Scientist: Our starting design is a nanobody against a YdhG-like domain-containing protein from Actinomycetota.

Target: MWPPCLATRGWSCQNYVVAKNEVDAYLAGCPQPQRSTLQALRASIKKILPDAEETIYYGVPAYKVEGRGVAGFASFKKHCSYFPMSGSVLVQLPNELAAFVTTKGALQFPIDKPLSHILVKKLIKTRLAEIPSKGR

Nanobody: EVQLVESGGGVVQPGRSLRLSCAASGFTISDYLMHWVRQAPGKGLEWIGWILTDGMTIYNPSLKSLVTISRDDSTNTLYLQMNSLRAEDTAIYYCARAEDNFIDAESAYWGKGTLVTVSS

The predicted pose of the binder on its target:
Amino acid sequence: MWPPCLATRGWSCQNYVVAKNEVDAYLAGCPQPQRSTLQALRASIKKILPDAEETIYYGVPAYKVEGRGVAGFASFKKHCSYFPMSGSVLVQLPNELAAFVTTKGALQFPIDKPLSHILVKKLIKTRLAEIPSKGR
Amino acid sequence: EVQLVESGGGVVQPGRSLRLSCAASGFTISDYLMHWVRQAPGKGLEWIGWILTDGMTIYNPSLKSLVTISRDDSTNTLYLQMNSLRAEDTAIYYCARAEDNFIDAESAYWGKGTLVTVSS
């Protein structure tokens, strides 16, 4: 059993039900079909980044490699979002992202259509290339 | 040049509501991730929430029932609505534009802050 809160992060423990993993708790609170769609994204990310720290970071699931954010996601009412954790990743993939709604820091996708594993891999590799001392 | 000017702070009684404003200039507010952050006397920074470039909001879970972040693109202004204020909400409130997606990016632009004092 994991601790119900991370006391060093300044979050209140009294308001959070214990879960095995903070990201498990986030996904359990998501409505369908967003939950299944984001579970598929989570599986893709974990396959690409098996050693990344999985945590809740500023209210959303996030994946950190040696202290640097690499990927994140969130459930919204009418879409899901992928966060590249950098304002410069999405602009590097214009052809791959032509069918999606994007801003500098968020890639929107349908609540019922997971991002392909190939696309998730490109997003993550592009971000890792921006992190010079870690290399990936 | 990028400027962020917070306003709307002051002395307010417990239980009341207050809306803070953050006037942005030198950039289009809807193009960036914008945050509200506060610092109580003698404490570290506490993240309140952020508004995404697509207009969606995400809050610190301990505060989400008490705060609402909104944005008026026509006036290039960010807002923080706070309800049911308590003495523990006494703090300097800052808006910030992150250089990256998240506030912990090294190069965020910060306003000067606006002081909110909750006291009888």
């Amino acid at each position: 059993m994991w601790p119900p809160c991370l006391a060093t992060r300044g979050w209140s423990c009294q308001n959070y039900v214990v879960a095995k993993n903070e990201v498990d708790a986030y996904l359990a609170g998501c409505p369908q079909p967003q939950r299944s769609t984001l579970q598929a994204l989570r599986a893709s990310i974990k396959k690409i980044l098996p050693d990344a720290e999985e945590t809740i970071y500023y209210g959303v699931p996030a994946y950190k490699v040696e202290g640097r954010g690499v990927a994140g996601f969130a459930s919204f009412k009418k879409h899901c979002s992928y966060f590249p954790m950098s304002g410069s990743v999405l602009v590097q993939l214009p052809n791959e992202l032509a069918a999606f709604v994007t801003t500098k820091g968020a890639l929107q996708f349908p609540i019922d259509k997971p991002l392909s594993h190939i696309l998730v891999k490109k997003l993550i590799k592009t971000r890792l290339a921006e992190i010079p001392s870690k290399g990936r | 040049e990028v400027q962020l000017v917070e306003s709307g702070g002051g002395v307010v009684q417990p239980g009341r509501s207050l809306r803070l404003s953050c006037a942005a200039s030198g950039f289009t507010i809807s193009d960036y991730l914008m945050h509200w952050v506060r610092q109580a006397p003698g404490k570290g920074l506490e993240w309140i929430g952020w508004i995404l470039t697509d207009g969606m909001t995400i809050y610190n879970p301990s505060l989400k029932s008490l705060v609402t972040i909104s944005r008026d693109d026509s006036t290039n202004t960010l807002y923080l609505q706070m309800n049911s204020l308590r003495a523990e909400d006494t703090a300097i409130y800052y808006c910030a534009r992150a250089e990256d997606n998240f506030i912990d990016a090294e190069s965020a632009y910060w306003g000067k802050g606006t002081l909110v004092t909750v006291s009888s």

How does it sit?

Colleague: Structures and binding outcomes here are all predictions, with nothing measured. Numbering runs sequentially along each chain. Framework W47 rests against target Y58 and G59. In CDR2, L52, M56 and I58 gather around target F76, while W50, T53 and D54 hydrogen-bond to the target's Y58 backbone, T103 and Q108, respectively. In CDR3, F102, I103 and D104 meet target M85, Y58 and Y57.

Scientist: What does M56->V do?

Colleague: It scores below the start. Methionine lies against target F76 and H79. Short, branched valine may not reach them, though this variant cannot be placed reliably.

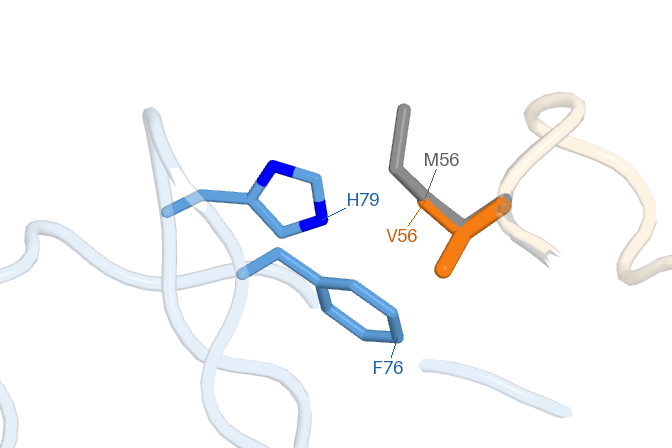
M56->V overlaid on the earlier pose, with the old side chain gray, the new one orange, and target F76 and H79 blue. Each close-up shows one of several predicted models, with close polar atoms joined by dashes; some don't hold up in repeat predictions, and the text doesn't count them.

Scientist: And Y32->W, in CDR1?

Colleague: That scores above the start and becomes the best design so far. The pose shifts, but neither ring touches the target consistently, so the contacts don't explain the gain.

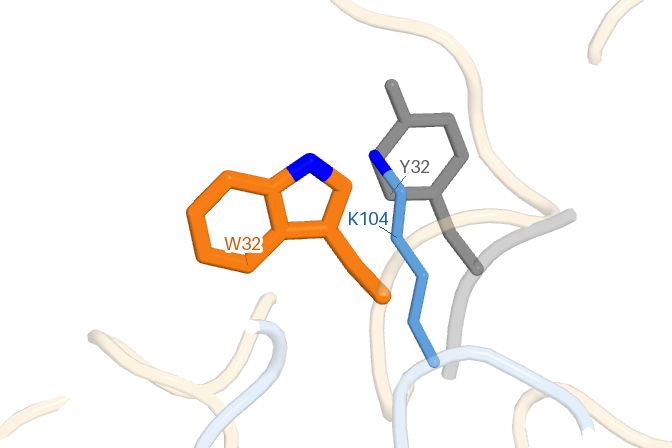
Y32->W with target K104.

Scientist: What about I58->S?

Colleague: It scores below the best design so far. Isoleucine fits against target G59, V60 and F76. Small, polar serine probably gives up that hydrophobic contact, but its pose is too uncertain to tell.

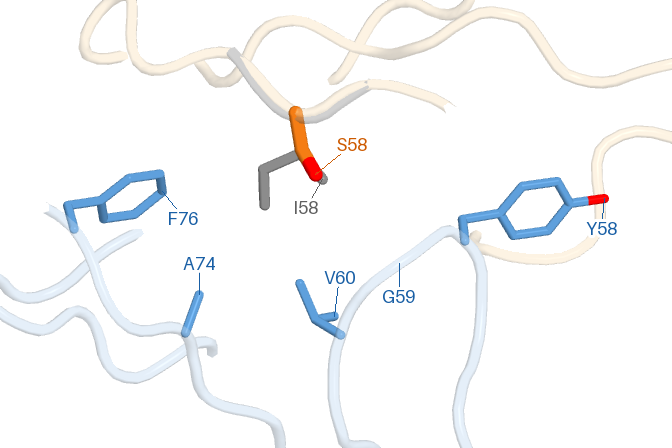
I58->S overlaid on the earlier pose, with target G59, V60 and F76.

Scientist: How does D31->R fare?

Colleague: The charge reversal scores below. Aspartate forms a salt bridge with target K104, whereas arginine finds no steady partner and may be repelled by the lysine. Binder L52 also loses target F76.

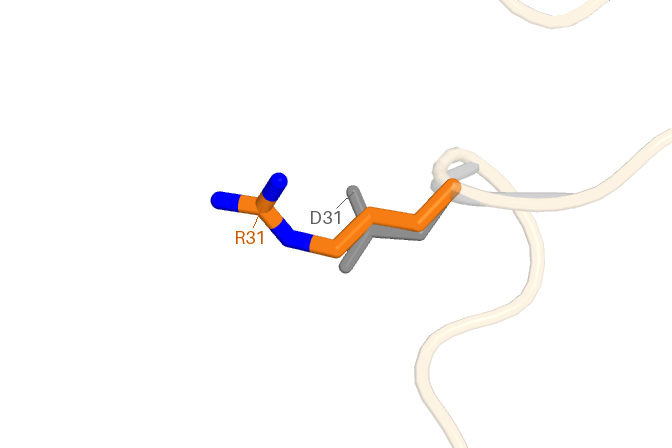
D31->R, with the old binder overlaid on the new pose and no target residue close enough to draw.

Scientist: Nearby, L33->F?

Colleague: This variant scores above and is carried forward. Leucine has no consistent contact, while phenylalanine reaches target G105. Glycine leaves its backbone exposed, which plausibly suits a flat ring.

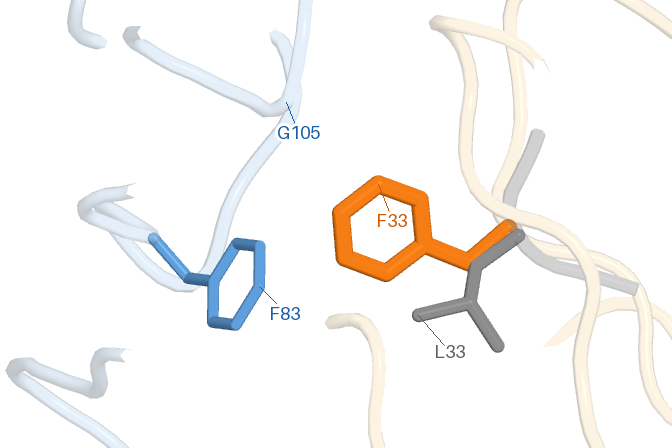
L33->F with target F83 and G105.

Scientist: What happens with M56->E?

Colleague: It scores far above the best design so far and takes its place. Glutamate keeps methionine's contacts with target F76 and H79, and the pose shifts so that binder T53 touches target K104 and hydrogen-bonds to its backbone. Considering valine too, I infer that this position favors length, ideally with a polar tip near the histidine.

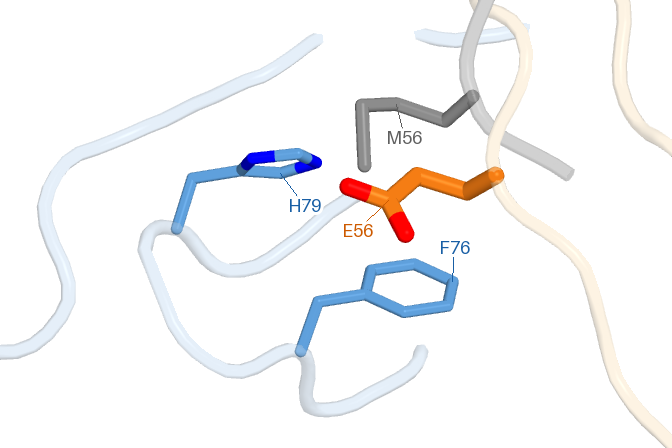
M56->E with target F76 and H79.

Scientist: In CDR3, N101->V?

Colleague: That scores below. Asparagine only grazes target G69, M85 and R127, while valine settles against target F83 and M85. But the binder moves, and despite other gains, its D31 and H35 lose contact with target K104 and Y58, and its T53 loses the K104 backbone bond. Those losses may outweigh the added packing.

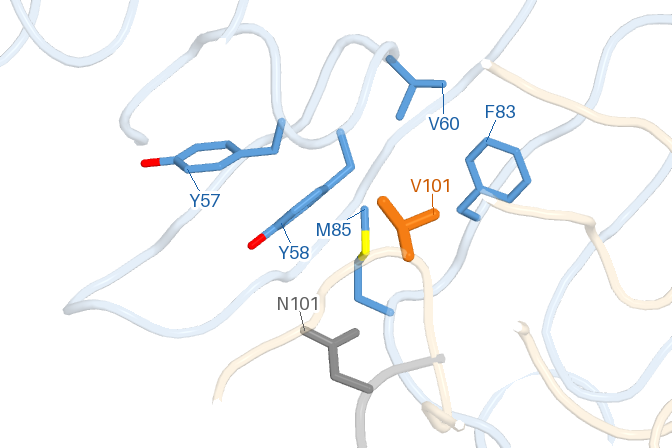
N101->V with target F83 and M85, the old binder overlaid on the new pose.

Scientist: And A98->E?

Colleague: It scores above, so we keep it. Alanine makes no stable contact, but glutamate is long enough to lie against target Y57 and hydrogen-bond to it. In the shifted pose, binder D100 and N101 gain bonds to the backbones of target G87 and G69, although binder I103 leaves target Y57 and M85.

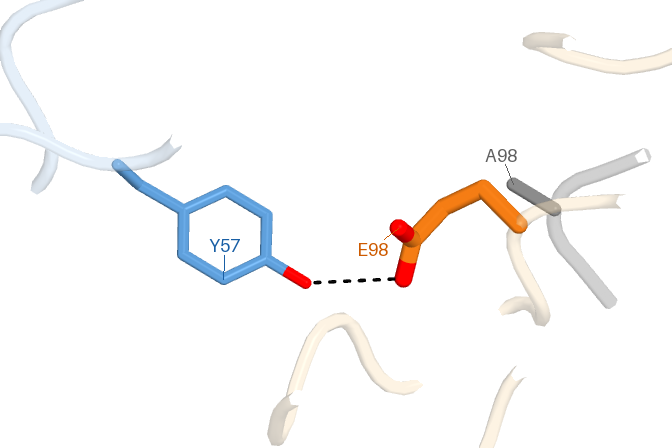
A98->E with target Y57.

Scientist: What does I103->G change?

Colleague: It scores about the same, and isoleucine stays. Isoleucine touches target R68 and bonds through its backbone to target K64; glycine's backbone bonds to target Y57 instead. Binder N101 loses its bond to target G69 while binder D100 gains one to target R127, so the exchanges may cancel.

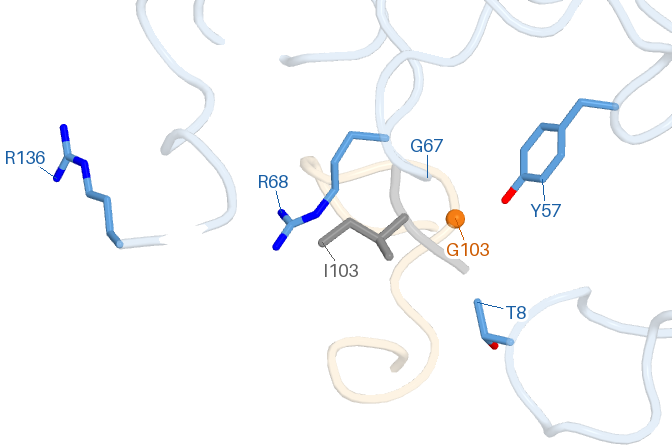
I103->G with target Y57, G67 and R68.

Scientist: Next door, F102->Q?

Colleague: This one scores below. Phenylalanine nestles against target Y57 and M85, whereas polar glutamine merely brushes M85. The loop also loses backbone bonds to target G69 and K64, suggesting that the ring helps position its neighbors.

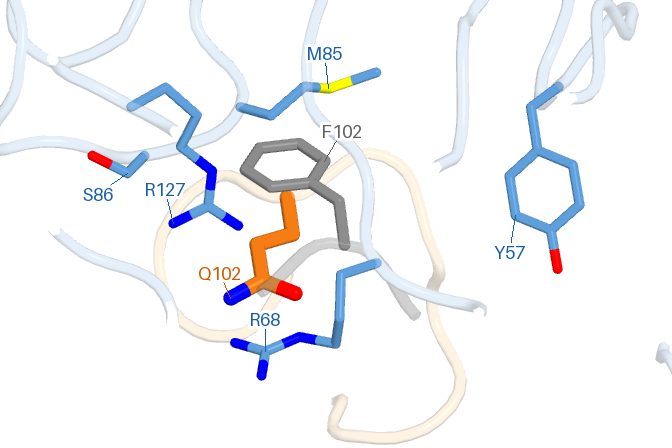
F102->Q with target Y57 and M85.

Scientist: How about E98->D?

Colleague: It scores far below the best design so far. Aspartate still hydrogen-bonds to target Y57 but no longer lies against it, and CDR3 loses bonds to target G87, G69 and K64. With one less methylene, it may pull the loop out of place to reach the tyrosine.

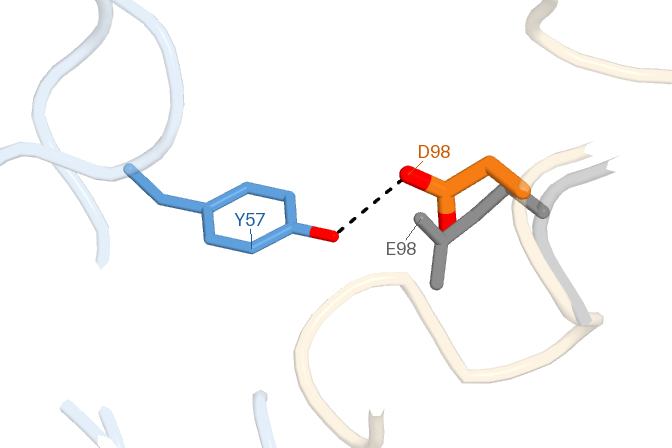
E98->D with target Y57.

Scientist: What comes of N101->W?

Colleague: Tryptophan scores below asparagine. It leans on target M85, but the backbone bond to target G69 disappears, along with neighboring bonds to target G87 and K64. As with valine, hydrophobic contact seems a poor trade for the existing fit.

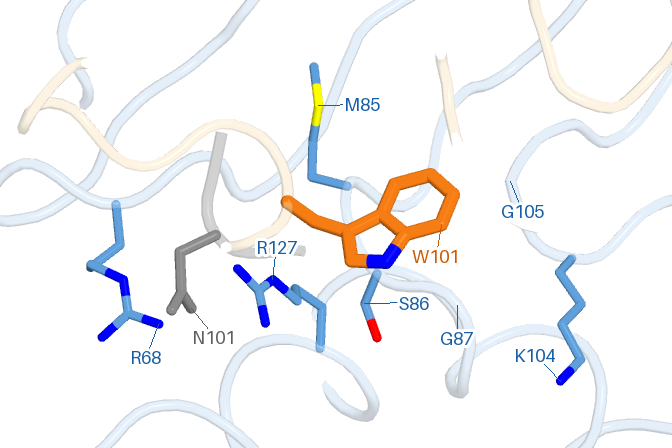
N101->W with target R68, M85 and R127.

Scientist: Back in CDR2, T53->I?

Colleague: The variant scores below. Threonine hydrogen-bonds to target T103, while isoleucine, lacking a hydroxyl, simply rests against target T103 and K104. The lost bond is a likely cause, though the pose and several other contacts change too.

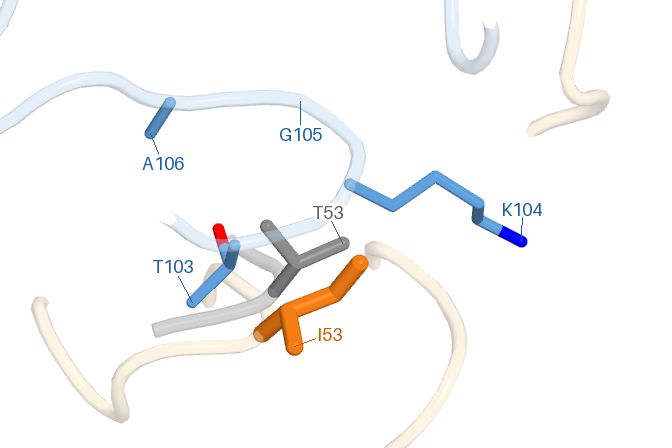
T53->I with target T103 and K104.

Scientist: And D54->E?

Colleague: It scores above, giving a new best design so far. Aspartate touches target T103 and A106 and hydrogen-bonds to Q108. Glutamate keeps the latter two and adds bonds to target H79 and S81, presumably through its extra reach. Binder E56 gives up its own bond to H79, while binder L52 gains contact with target F76.

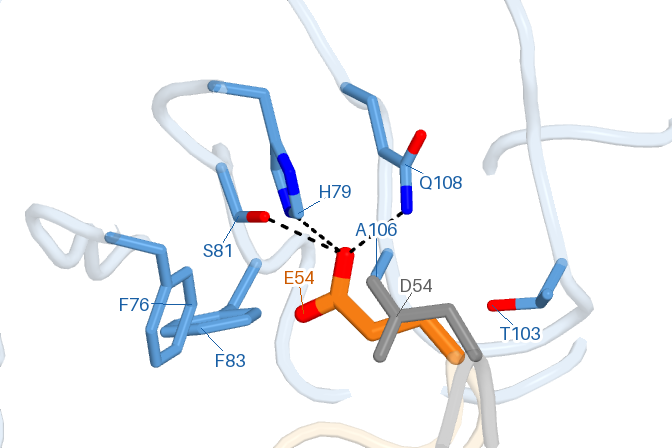
D54->E with target H79, S81, A106 and Q108.

Scientist: Where does N101->T land?

Colleague: Below the best design so far. By now asparagine touches target R68, hydrogen-bonds to R127, and pairs backbone to backbone with G69 and M85. Threonine retains only the G69 bond. It is polar too, but its branched shape may fit this network poorly.

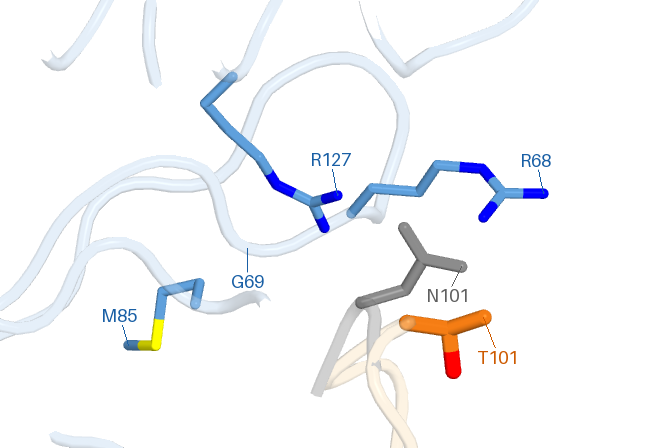
N101->T with target R68, G69, M85 and R127.

Scientist: What about D104->S?

Colleague: The two score about level, and aspartate stays. Both bond to target Y57 through their backbone, which probably explains why this substitution matters little.

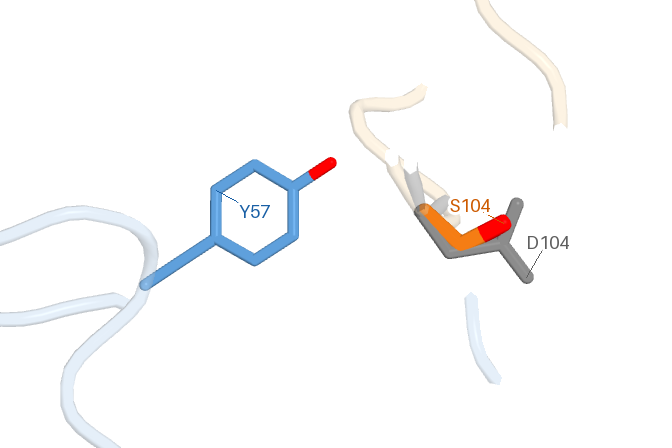
D104->S with target Y57.

Scientist: And F102->T?

Colleague: That scores far below. Threonine keeps contact with target M85 but loses target Y57 and the backbone bond to K64. Binder I103 moves onto Y57 and M85, while CDR2 loses contacts with target G105 and A106. Together with glutamine, this suggests that the site favors a large hydrophobic ring.

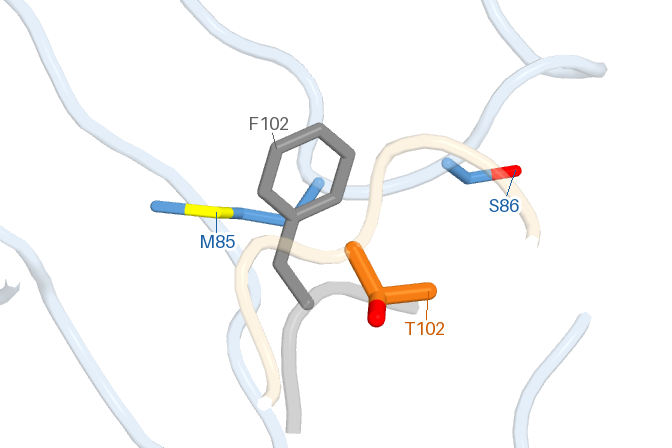
F102->T with target M85 and S86, the old binder overlaid on the new pose.

Scientist: Which design is best overall?

Colleague: The one carrying Y32->W + L33->F + D54->E + M56->E + A98->E. It scores far above the start, and its interface is predicted with confidence.

Its sequence: EVQLVESGGGVVQPGRSLRLSCAASGFTISDWFMHWVRQAPGKGLEWIGWILTEGETIYNPSLKSLVTISRDDSTNTLYLQMNSLRAEDTAIYYCAREEDNFIDAESAYWGKGTLVTVSS

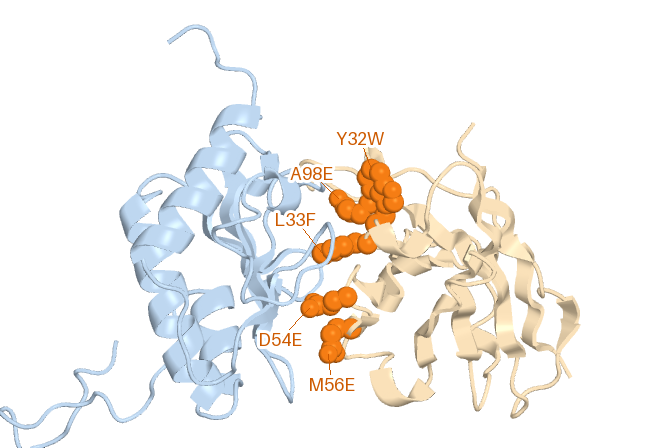
The final complex, with the target pale blue, the binder pale orange, and side chains that differ from the start as orange spheres.

Scientist: So what does this target want from a binder?

Colleague: The predictions favor glutamate's reach at three binder positions: 54 for target H79, S81 and Q108, 56 for target F76 and H79, and 98 for target Y57. They favor phenylalanine at 102 against target Y57 and M85, and at 33 against target F83 and G105. Tryptophan is preferred at 32, for unclear reasons.

Around these, the modelled interface keeps binder W47 and W50 on target Y58, hydrophobic I58 on target F76, acidic D31 beside target K104, and hydrogen bonds from binder T53 and N101. Binder positions 103 and 104 bond through their backbones and tolerate the substitutions tried.

The predictions disfavor shorter side chains at binder positions 56, 58 and 98, a positive charge at 31, losing the ring at 102, and trading the hydrogen bonds at 53 or 101 for hydrophobic contact.